Tuning a minibinder against a cleaved adhesin domain

The target is a cleaved adhesin domain-containing protein from a Chitinophagaceae bacterium.

Target sequence: MQKYMLLYFFLIVSTYCSAQGKYAGTKKGLIGTTYLDSKNIPGLEGWEFQSGSVISPLDDPEMIIADVFRGGSTWICFFSIKEDTALDSQRIIDVLEVKNVMKGWQLYTTSCRHNRVENVEIIALVKWSPTQEFLKPAKQAWRFNRDKRRFEIISVKGVYCINEGLD

Starting binder: MRRVETLEELERRIEEAAERDAIETFRVKIVPGLEARELKRYVLKAFEGGPALVQVLKFEVLPDSDDILLVLRIRKRRER

The predicted pose of the binder on its target:
Amino acid sequence: MQKYMLLYFFLIVSTYCSAQGKYAGTKKGLIGTTYLDSKNIPGLEGWEFQSGSVISPLDDPEMIIADVFRGGSTWICFFSIKEDTALDSQRIIDVLEVKNVMKGWQLYTTSCRHNRVENVEIIALVKWSPTQEFLKPAKQAWRFNRDKRRFEIISVKGVYCINEGLD
Amino acid sequence: MRRVETLEELERRIEEAAERDAIETFRVKIVPGLEARELKRYVLKAFEGGPALVQVLKFEVLPDSDDILLVLRIRKRRER
């Protein structure tokens, strides 16, 4: 009986919230949660997965992952610690939410540079192109501060990303 | 970088790369209905316990094609 009441409650909440862009939670509500399959993160139902990447040094025992999702014009990036490699389980450390992203722009990870120096901790909002090797200028940029375990805004000056999918 | 059009070709390319201890980038043509995370799981499962160690460094849905960009660290498994 109680499981049906909880299911009914979840269905009602989903019906009231628009399926697209329905992330209505706060950063506080997500930080510290653990996920295995990012499609099953509560509050992200119907969001489109965009990318996942390792943003820590290779072979670092503390593996940090950036997972990026899109809901309509809103983009969200989780920085998470890998908890169990066998289960592919992650725990969210911080959340970056970028609203009102224009069509054709993307929140890019891991292939971004600042003044020609690649830095896997840089996240940048760039206009994507099927033909450009360098995605510039960045409209907004951030860096994950590993010591403080949080995203920090940085200057867009000198920030660009490499189009890794270009042939 | 040319598209990898079948999972069989992807597996072959990964096995070849294992001899070089390499970071390789693949553009994988997605089969309709197969999502990026399913491809990630497929790759990890296909090489579980085999001669190659495969670490997924990045997987990304490309905007105009829905192809998957897959960046792998591929090494030869060492036995004890």
């Amino acid at each position: 009986m109680q499981k049906y009441m909880l299911l009914y409650f979840f269905l009602i909440v989903s019906t009231y919230c628009s399926a697209q862009g329905k992330y209505a939670g706060t950063k506080k509500g997500l930080i510290g949660t653990t996920y295995l399959d990012s499609k099953n993160i509560p509050g992200l139902e119907g969001w489109e997965f965009q990318s996942g990447s390792v943003i820590s040094p290779l072979d670092d025992p503390e593996m940090i992952i950036a997972d990026v999702f899109r809901g309509g014009s809103t983009w969200i990036c989780f920085f998470s610690i890998k908890e169990d490699t066998a289960l592919d389980s992650q725990r969210i450390i911080d959340v970056l939410e970028v609203k009102n992203v224009m069509k054709g722009w993307q929140l890019y990870t891991t292939s971004c540079r600042h003044n020609r120096v690649e830095n896997v901790e840089i996240i940048a909002l760039v206009k994507w192109s099927p033909t450009q090797e360098f995605l510039k200028p960045a409209k907004q940029a951030w860096r994950f501060n590993r010591d403080k375990r949080r995203f920090e805004i940085i200057s867009v000056k000198g920030v660009y990303c490499i189009n890794e999918g270009l042939d | 970088m040319r598209r990898v059009e079948t999972l069989e070709e992807l597996e072959r390319r990964i096995e070849e790369a294992a001899e070089r201890d390499a970071i390789e980038t693949f553009r994988v043509k997605i089969v309709p209905g197969l999502e990026a995370r399913e491809l990630k799981r497929y790759v990890l499962k296909a090489f579980e316990g085999g001669p190659a160690l495969v670490q997924v460094l990045k997987f990304e849905v490309l905007p105009d094609s829905d192809d998957i960009l897959l960046v792998l660290r591929i090494r030869k498994r060492r036995e004890r």

All structures and outcomes here are computed predictions, and none has been tested by experiment.

Round 1 makes the mutation L62->N. Against the starting binder, the predicted outcome is a large loss. The binder's L62 sits in a loop and rests on target G165, whereas with asparagine the complex has no reliable modelled arrangement. A small polar amide may be a poor substitute for leucine against glycine's exposed backbone. The starting binder remains the running best.

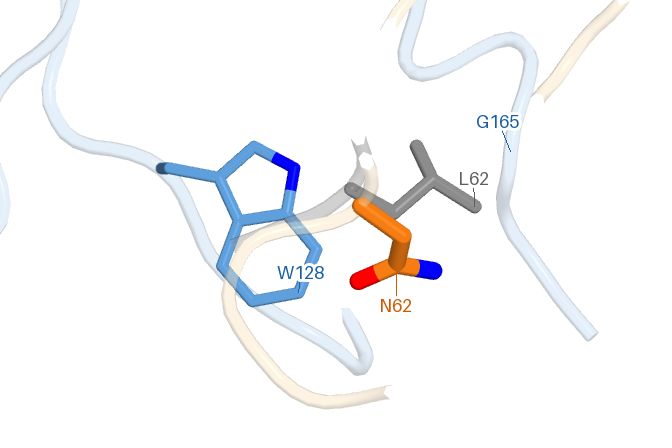
L62->N near target W128 and G165, with the old side chain in gray, the new one in orange and target residues in blue. Only one of the repeated predictions is pictured each time, with dashes for its possible hydrogen bonds; the description keeps to bonds found in a majority of the models.

In round 2, swap in E60->Q and the design ends up a stronger predicted binder. On the binder's third strand, E60 lies against target S51 and Y108 and hydrogen bonds to Y108, but it also holds a negative charge close to target E164. Glutamine keeps the packing and removes the charge. Relief from repulsion probably outweighs the lost hydrogen bond. E60->Q is carried forward.

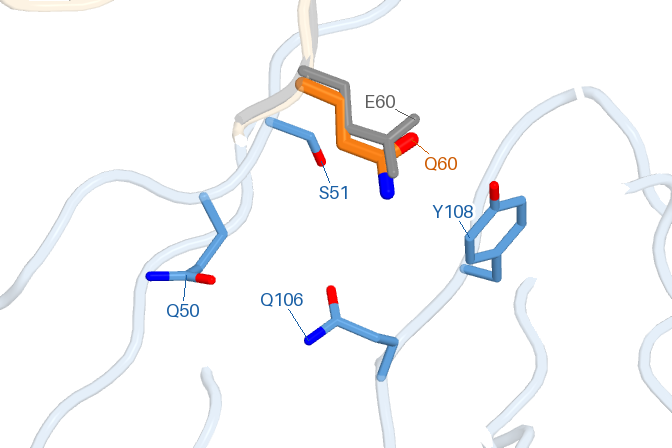
E60->Q with target Q50, S51, Q106 and Y108.

Round 3 tries R27->M, which I'd call a loser for predicted binding. R27, on the binder's second strand, only grazes target G165. Methionine sits more fully against it, and binder Q60 gains a hydrogen bond to target Y108, but packing on target F49, G52 and S53 is lost elsewhere. Arginine may also suit the acidic surroundings of G165 better. R27 stays.

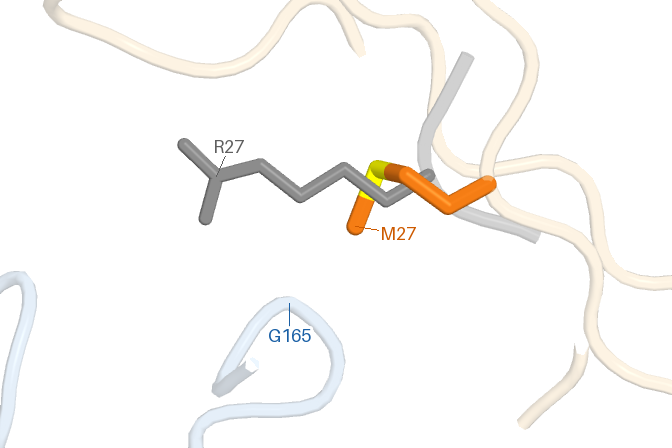
R27->M beside target G165.

Round 4 logs F59->Y and R80->G, and predicted affinity improves. Either ring at position 59, on the binder's third strand, covers target F49 and G52 while the backbone hydrogen bonds to G52. Position 80, the binder's last residue, has no lasting contact before or after. The contacts do not explain the gain, and neither mutation can be credited alone. Both join the running best.

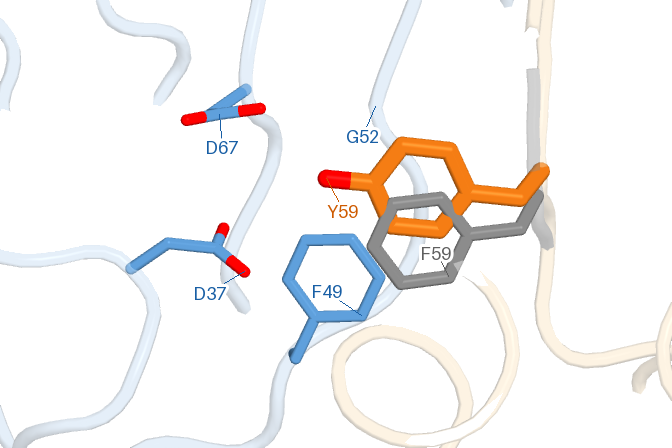
F59->Y with target D37, F49, G52 and D67.

Round 5 combines K58->W and Q60->E on the third strand. Relative to the running best, the modelled result is a large loss, with no dependable placement of the binder. Binder K58 ordinarily lies along target S53, hydrogen bonds to the backbone of T109 and forms a salt bridge with E164. Tryptophan is bulky and cannot make that bridge, while glutamate restores the negative charge removed in round 2. The pair plausibly turns attraction to E164 into repulsion, and both are dropped.

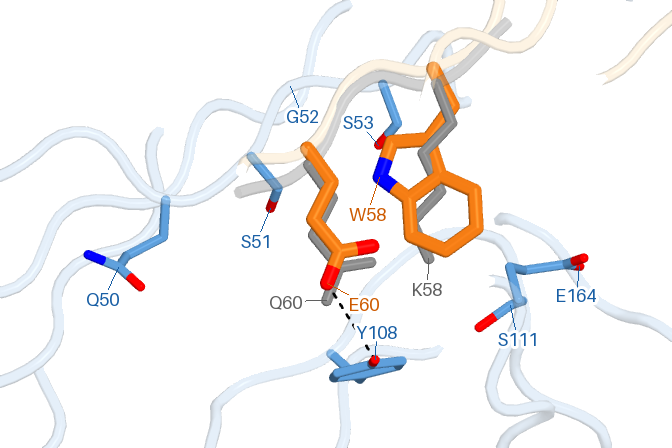
K58->W and Q60->E with target Q50, S51, G52, S53, Y108, S111 and E164.

Put in E35->S for round 6, and the design is expected to bind much like the running best. Neither side chain at this binder loop position holds a steady contact with the target, which may be why the charge is dispensable here. Binder R37 picks up a hydrogen bond to the backbone of target K39, without evident benefit. E35 stays.

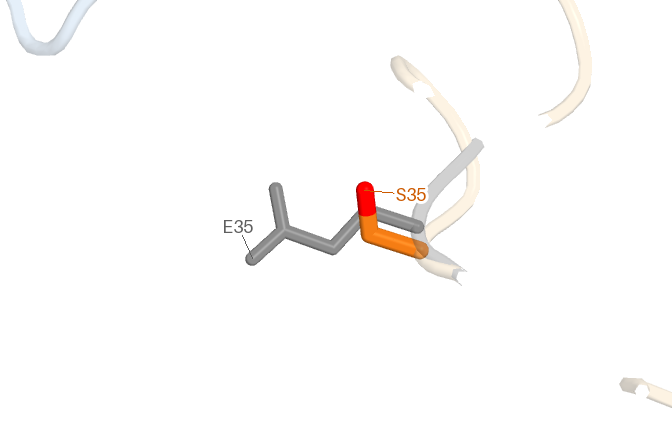
E35->S, with no target residue close enough to be drawn.

Round 7 pairs K58->R with D64->E, and I'd call it neutral for predicted binding. Binder R58 keeps the contact with target S53 and the salt bridge to E164, moving its hydrogen bond from the T109 backbone to T110. In the following binder loop, either acid at 64 leans on target W128. Both swaps preserve charge and so probably do the same jobs. New links from binder M1 and R3 to target L166 and D167, respectively, bring no net gain, and neither mutation is kept.

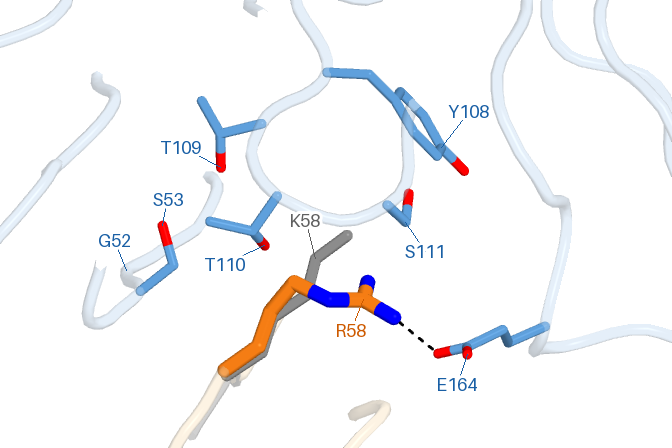
K58->R with target G52, S53, Y108, T109, T110, S111 and E164.

Round 8 logs R37->L, Q55->D and K58->R, and computed affinity worsens. R37, on the binder's second helix, touches target D37 and F49 and hydrogen bonds to the D37 backbone. Leucine touches D37 and S38 but gives up F49 and the bond. On the third strand, D55 loses glutamine's faint contact with target L58, and R58 bonds to target T109 and T110 but no longer bridges to E164. Since R58 was tolerated in round 7, the other two mutations are likelier causes, perhaps because they make the binder more negative against an acidic surface. All three are discarded.

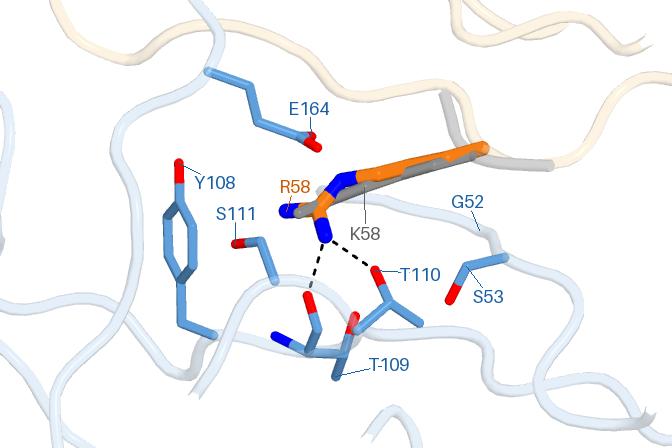
K58->R with target G52, S53, Y108, T109, T110, S111 and E164.

Round 9 brings M1->P, E38->D and V61->P. Measured against the running best, the predicted outcome is a gain. At the binder's N-terminus, methionine only skims target residues 164 to 167, whereas proline settles on G165 and L166. On the second helix, D38 brushes target K39, where E38 had no steady contact. On the third strand, proline, which has no backbone NH, trades valine's backbone hydrogen bond with target Q50 for packing on F49.

Elsewhere, binder R3 and E35 gain salt bridges to target D167 and K39, respectively, and binder R37 comes to rest on K39. Binder A36 leaves target F49, and binder R37 and K40 lose polar links to target D37. Rigid prolines fitting nonpolar spots are a plausible explanation, but no mutation is isolated. All three are carried forward.

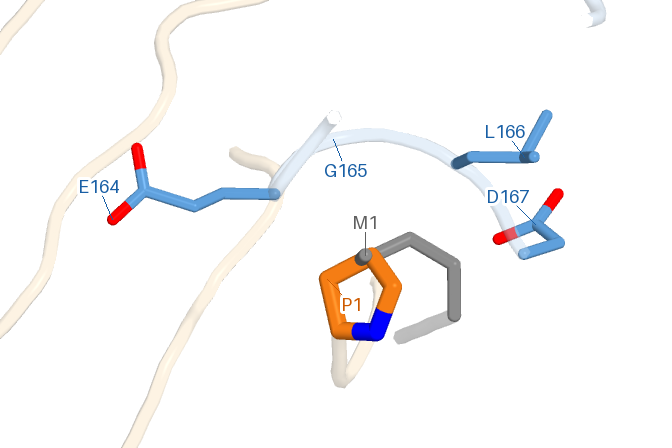
M1->P with target E164, G165, L166 and D167.

Swap in Y59->A for round 10, and the result is a weaker predicted binder. Alanine keeps the backbone hydrogen bond with target G52 but loses the ring's cover over F49 and G52. New contacts from binder A36, K58 and Q60 do not compensate. This single mutation suggests that the side chain matters in addition to the strand pairing, so Y59 stays.

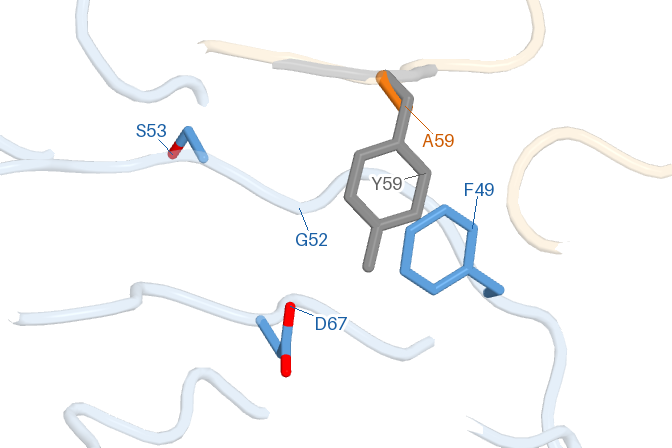
Y59->A with target F49, G52, S53 and D67.

Round 11 tests L62->M, which I'd call neutral for modelled binding. Binder L62 now only lightly touches target W128 and G165. Methionine packs on G165, and binder D64 gains contact with W128. Set beside round 1, this suggests that the position accepts a sizeable hydrophobic side chain more readily than a small polar one. L62 is retained.

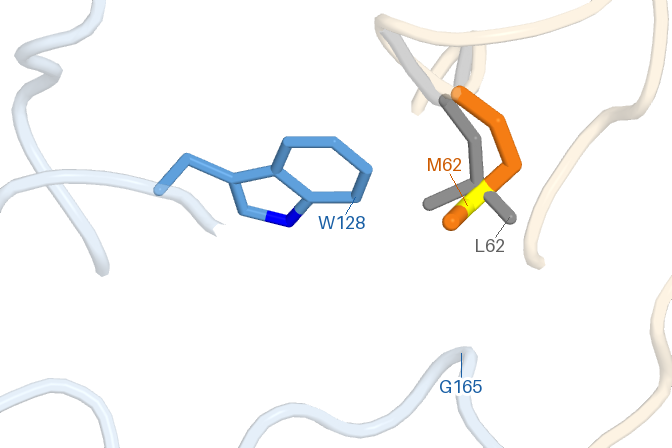
L62->M near target W128 and G165.

Round 12 logs P63->H, and predicted affinity is maintained. Binder loop residue P63 rests on target W128. Histidine does too, and adds hydrogen bonds to target Q50 and Q106. Those bonds may merely repay the cost of displacing water and giving up proline's rigidity. The running best is unchanged.

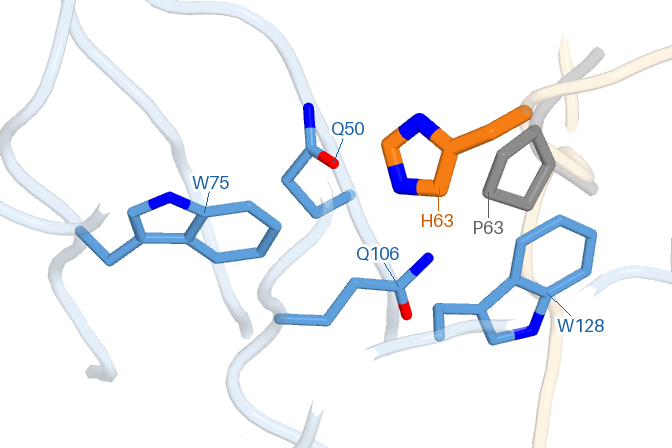
P63->H with target Q50, W75, Q106 and W128.

Round 13 combines R27->Y and Y59->H. The computed outcome, compared with the running best, is a loss. Binder R27 hydrogen bonds to the backbone of target G165, while tyrosine bonds to the backbones of E164 and L166 and touches D167. Binder P1, meanwhile, loses its hold on G165 and L166. Binder H59 keeps tyrosine's contacts with target F49 and G52 and adds a hydrogen bond to G52. The cost could lie in the lost positive charge, the displaced P1 or the smaller, more polar ring. Neither mutation is kept.

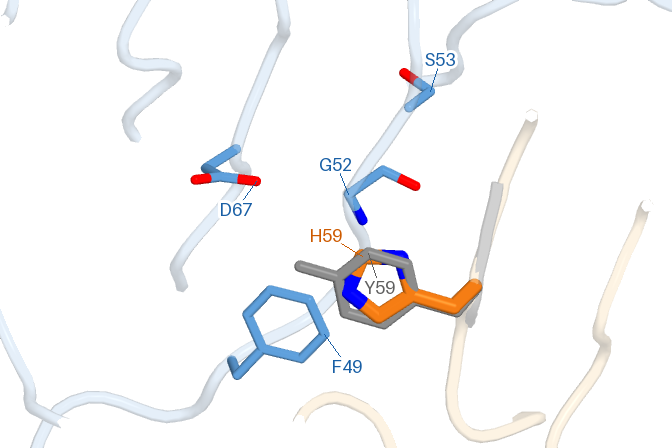
Y59->H with target F49, G52, S53 and D67.

With L57->F and L62->S swapped in for round 14, the design is predicted to bind more weakly. On the binder's third strand, phenylalanine repeats leucine's backbone hydrogen bond with target V54 and its packing on V54 and L58. Serine at 62 loses even the light touch on target W128 and G165, though binder D64 and L69 gain contacts with them. Another small polar residue at 62 echoes round 1, but F57 may share the blame. Both leucines stay.

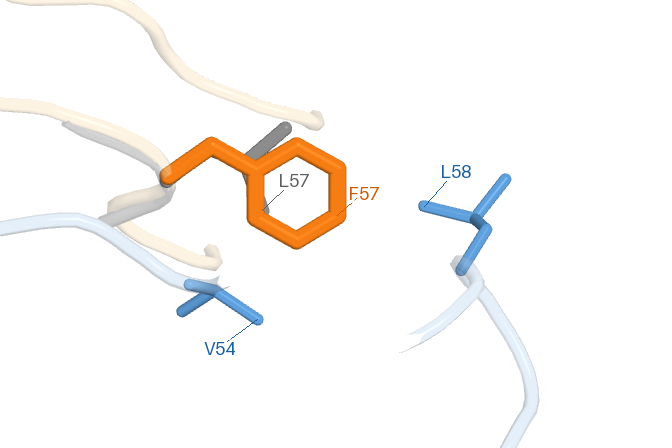
L57->F with target V54 and L58.

Round 15 tries R3->K, and I'd call it neutral for expected binding. On the binder's first strand, both residues form a salt bridge with target D167. Lysine also packs against it, and binder L62 gains contact with target W128. Positive charge seems to matter more than which side chain supplies it. R3 stays.

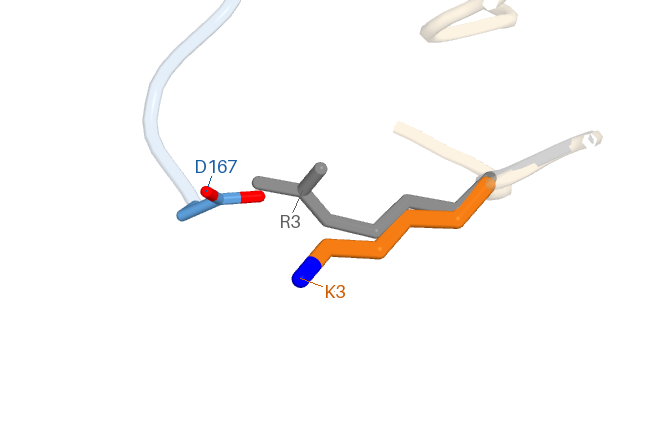
R3->K beside target D167.

The overall best is the design from round 9, carrying M1->P, E38->D, F59->Y, E60->Q, V61->P and R80->G. Its modelled interface is confident, and it is predicted to bind far better than the starting binder.

Final binder: PRRVETLEELERRIEEAAERDAIETFRVKIVPGLEARDLKRYVLKAFEGGPALVQVLKYQPLPDSDDILLVLRIRKRREG

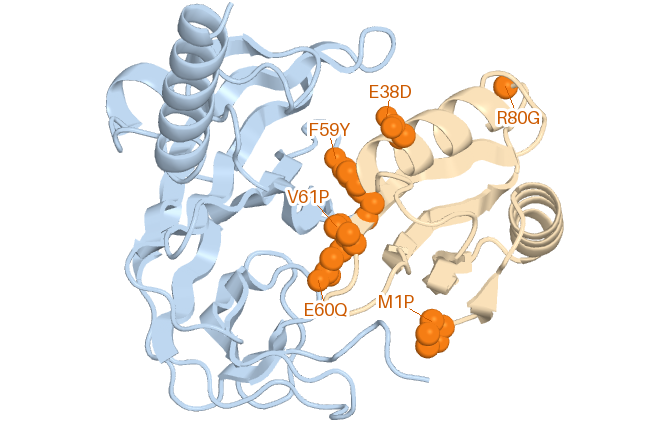
The whole final complex, with the target in pale blue, the binder in pale orange and side chains that differ from the start as orange spheres.

The predictions favor a binder whose third strand pairs with the target, using the backbones of positions 57 and 59 to bond to target V54 and G52. They favor a large aromatic ring at binder 59 over target F49, a positive side chain at 58 facing target E164, and neutral glutamine at 60. Leucine or methionine suits binder 62, and the best design has prolines at 1, 61 and 63 resting on target L166, F49 and W128, respectively.

Around this core, the favored design keeps binder R27 by the backbone of target G165 and binder R37 by target F49. Binder R3, K40 and R41 meet target D167, D88 and D37, respectively, and binder R73 and R75 meet target D59, though most of these pairs were never varied. The predictions argue against an acid at binder 60, alanine at 59, small polar residues at 62 and removing positive charge at 27 or 58. Extra hydrogen bonds alone are no assurance of better predicted binding.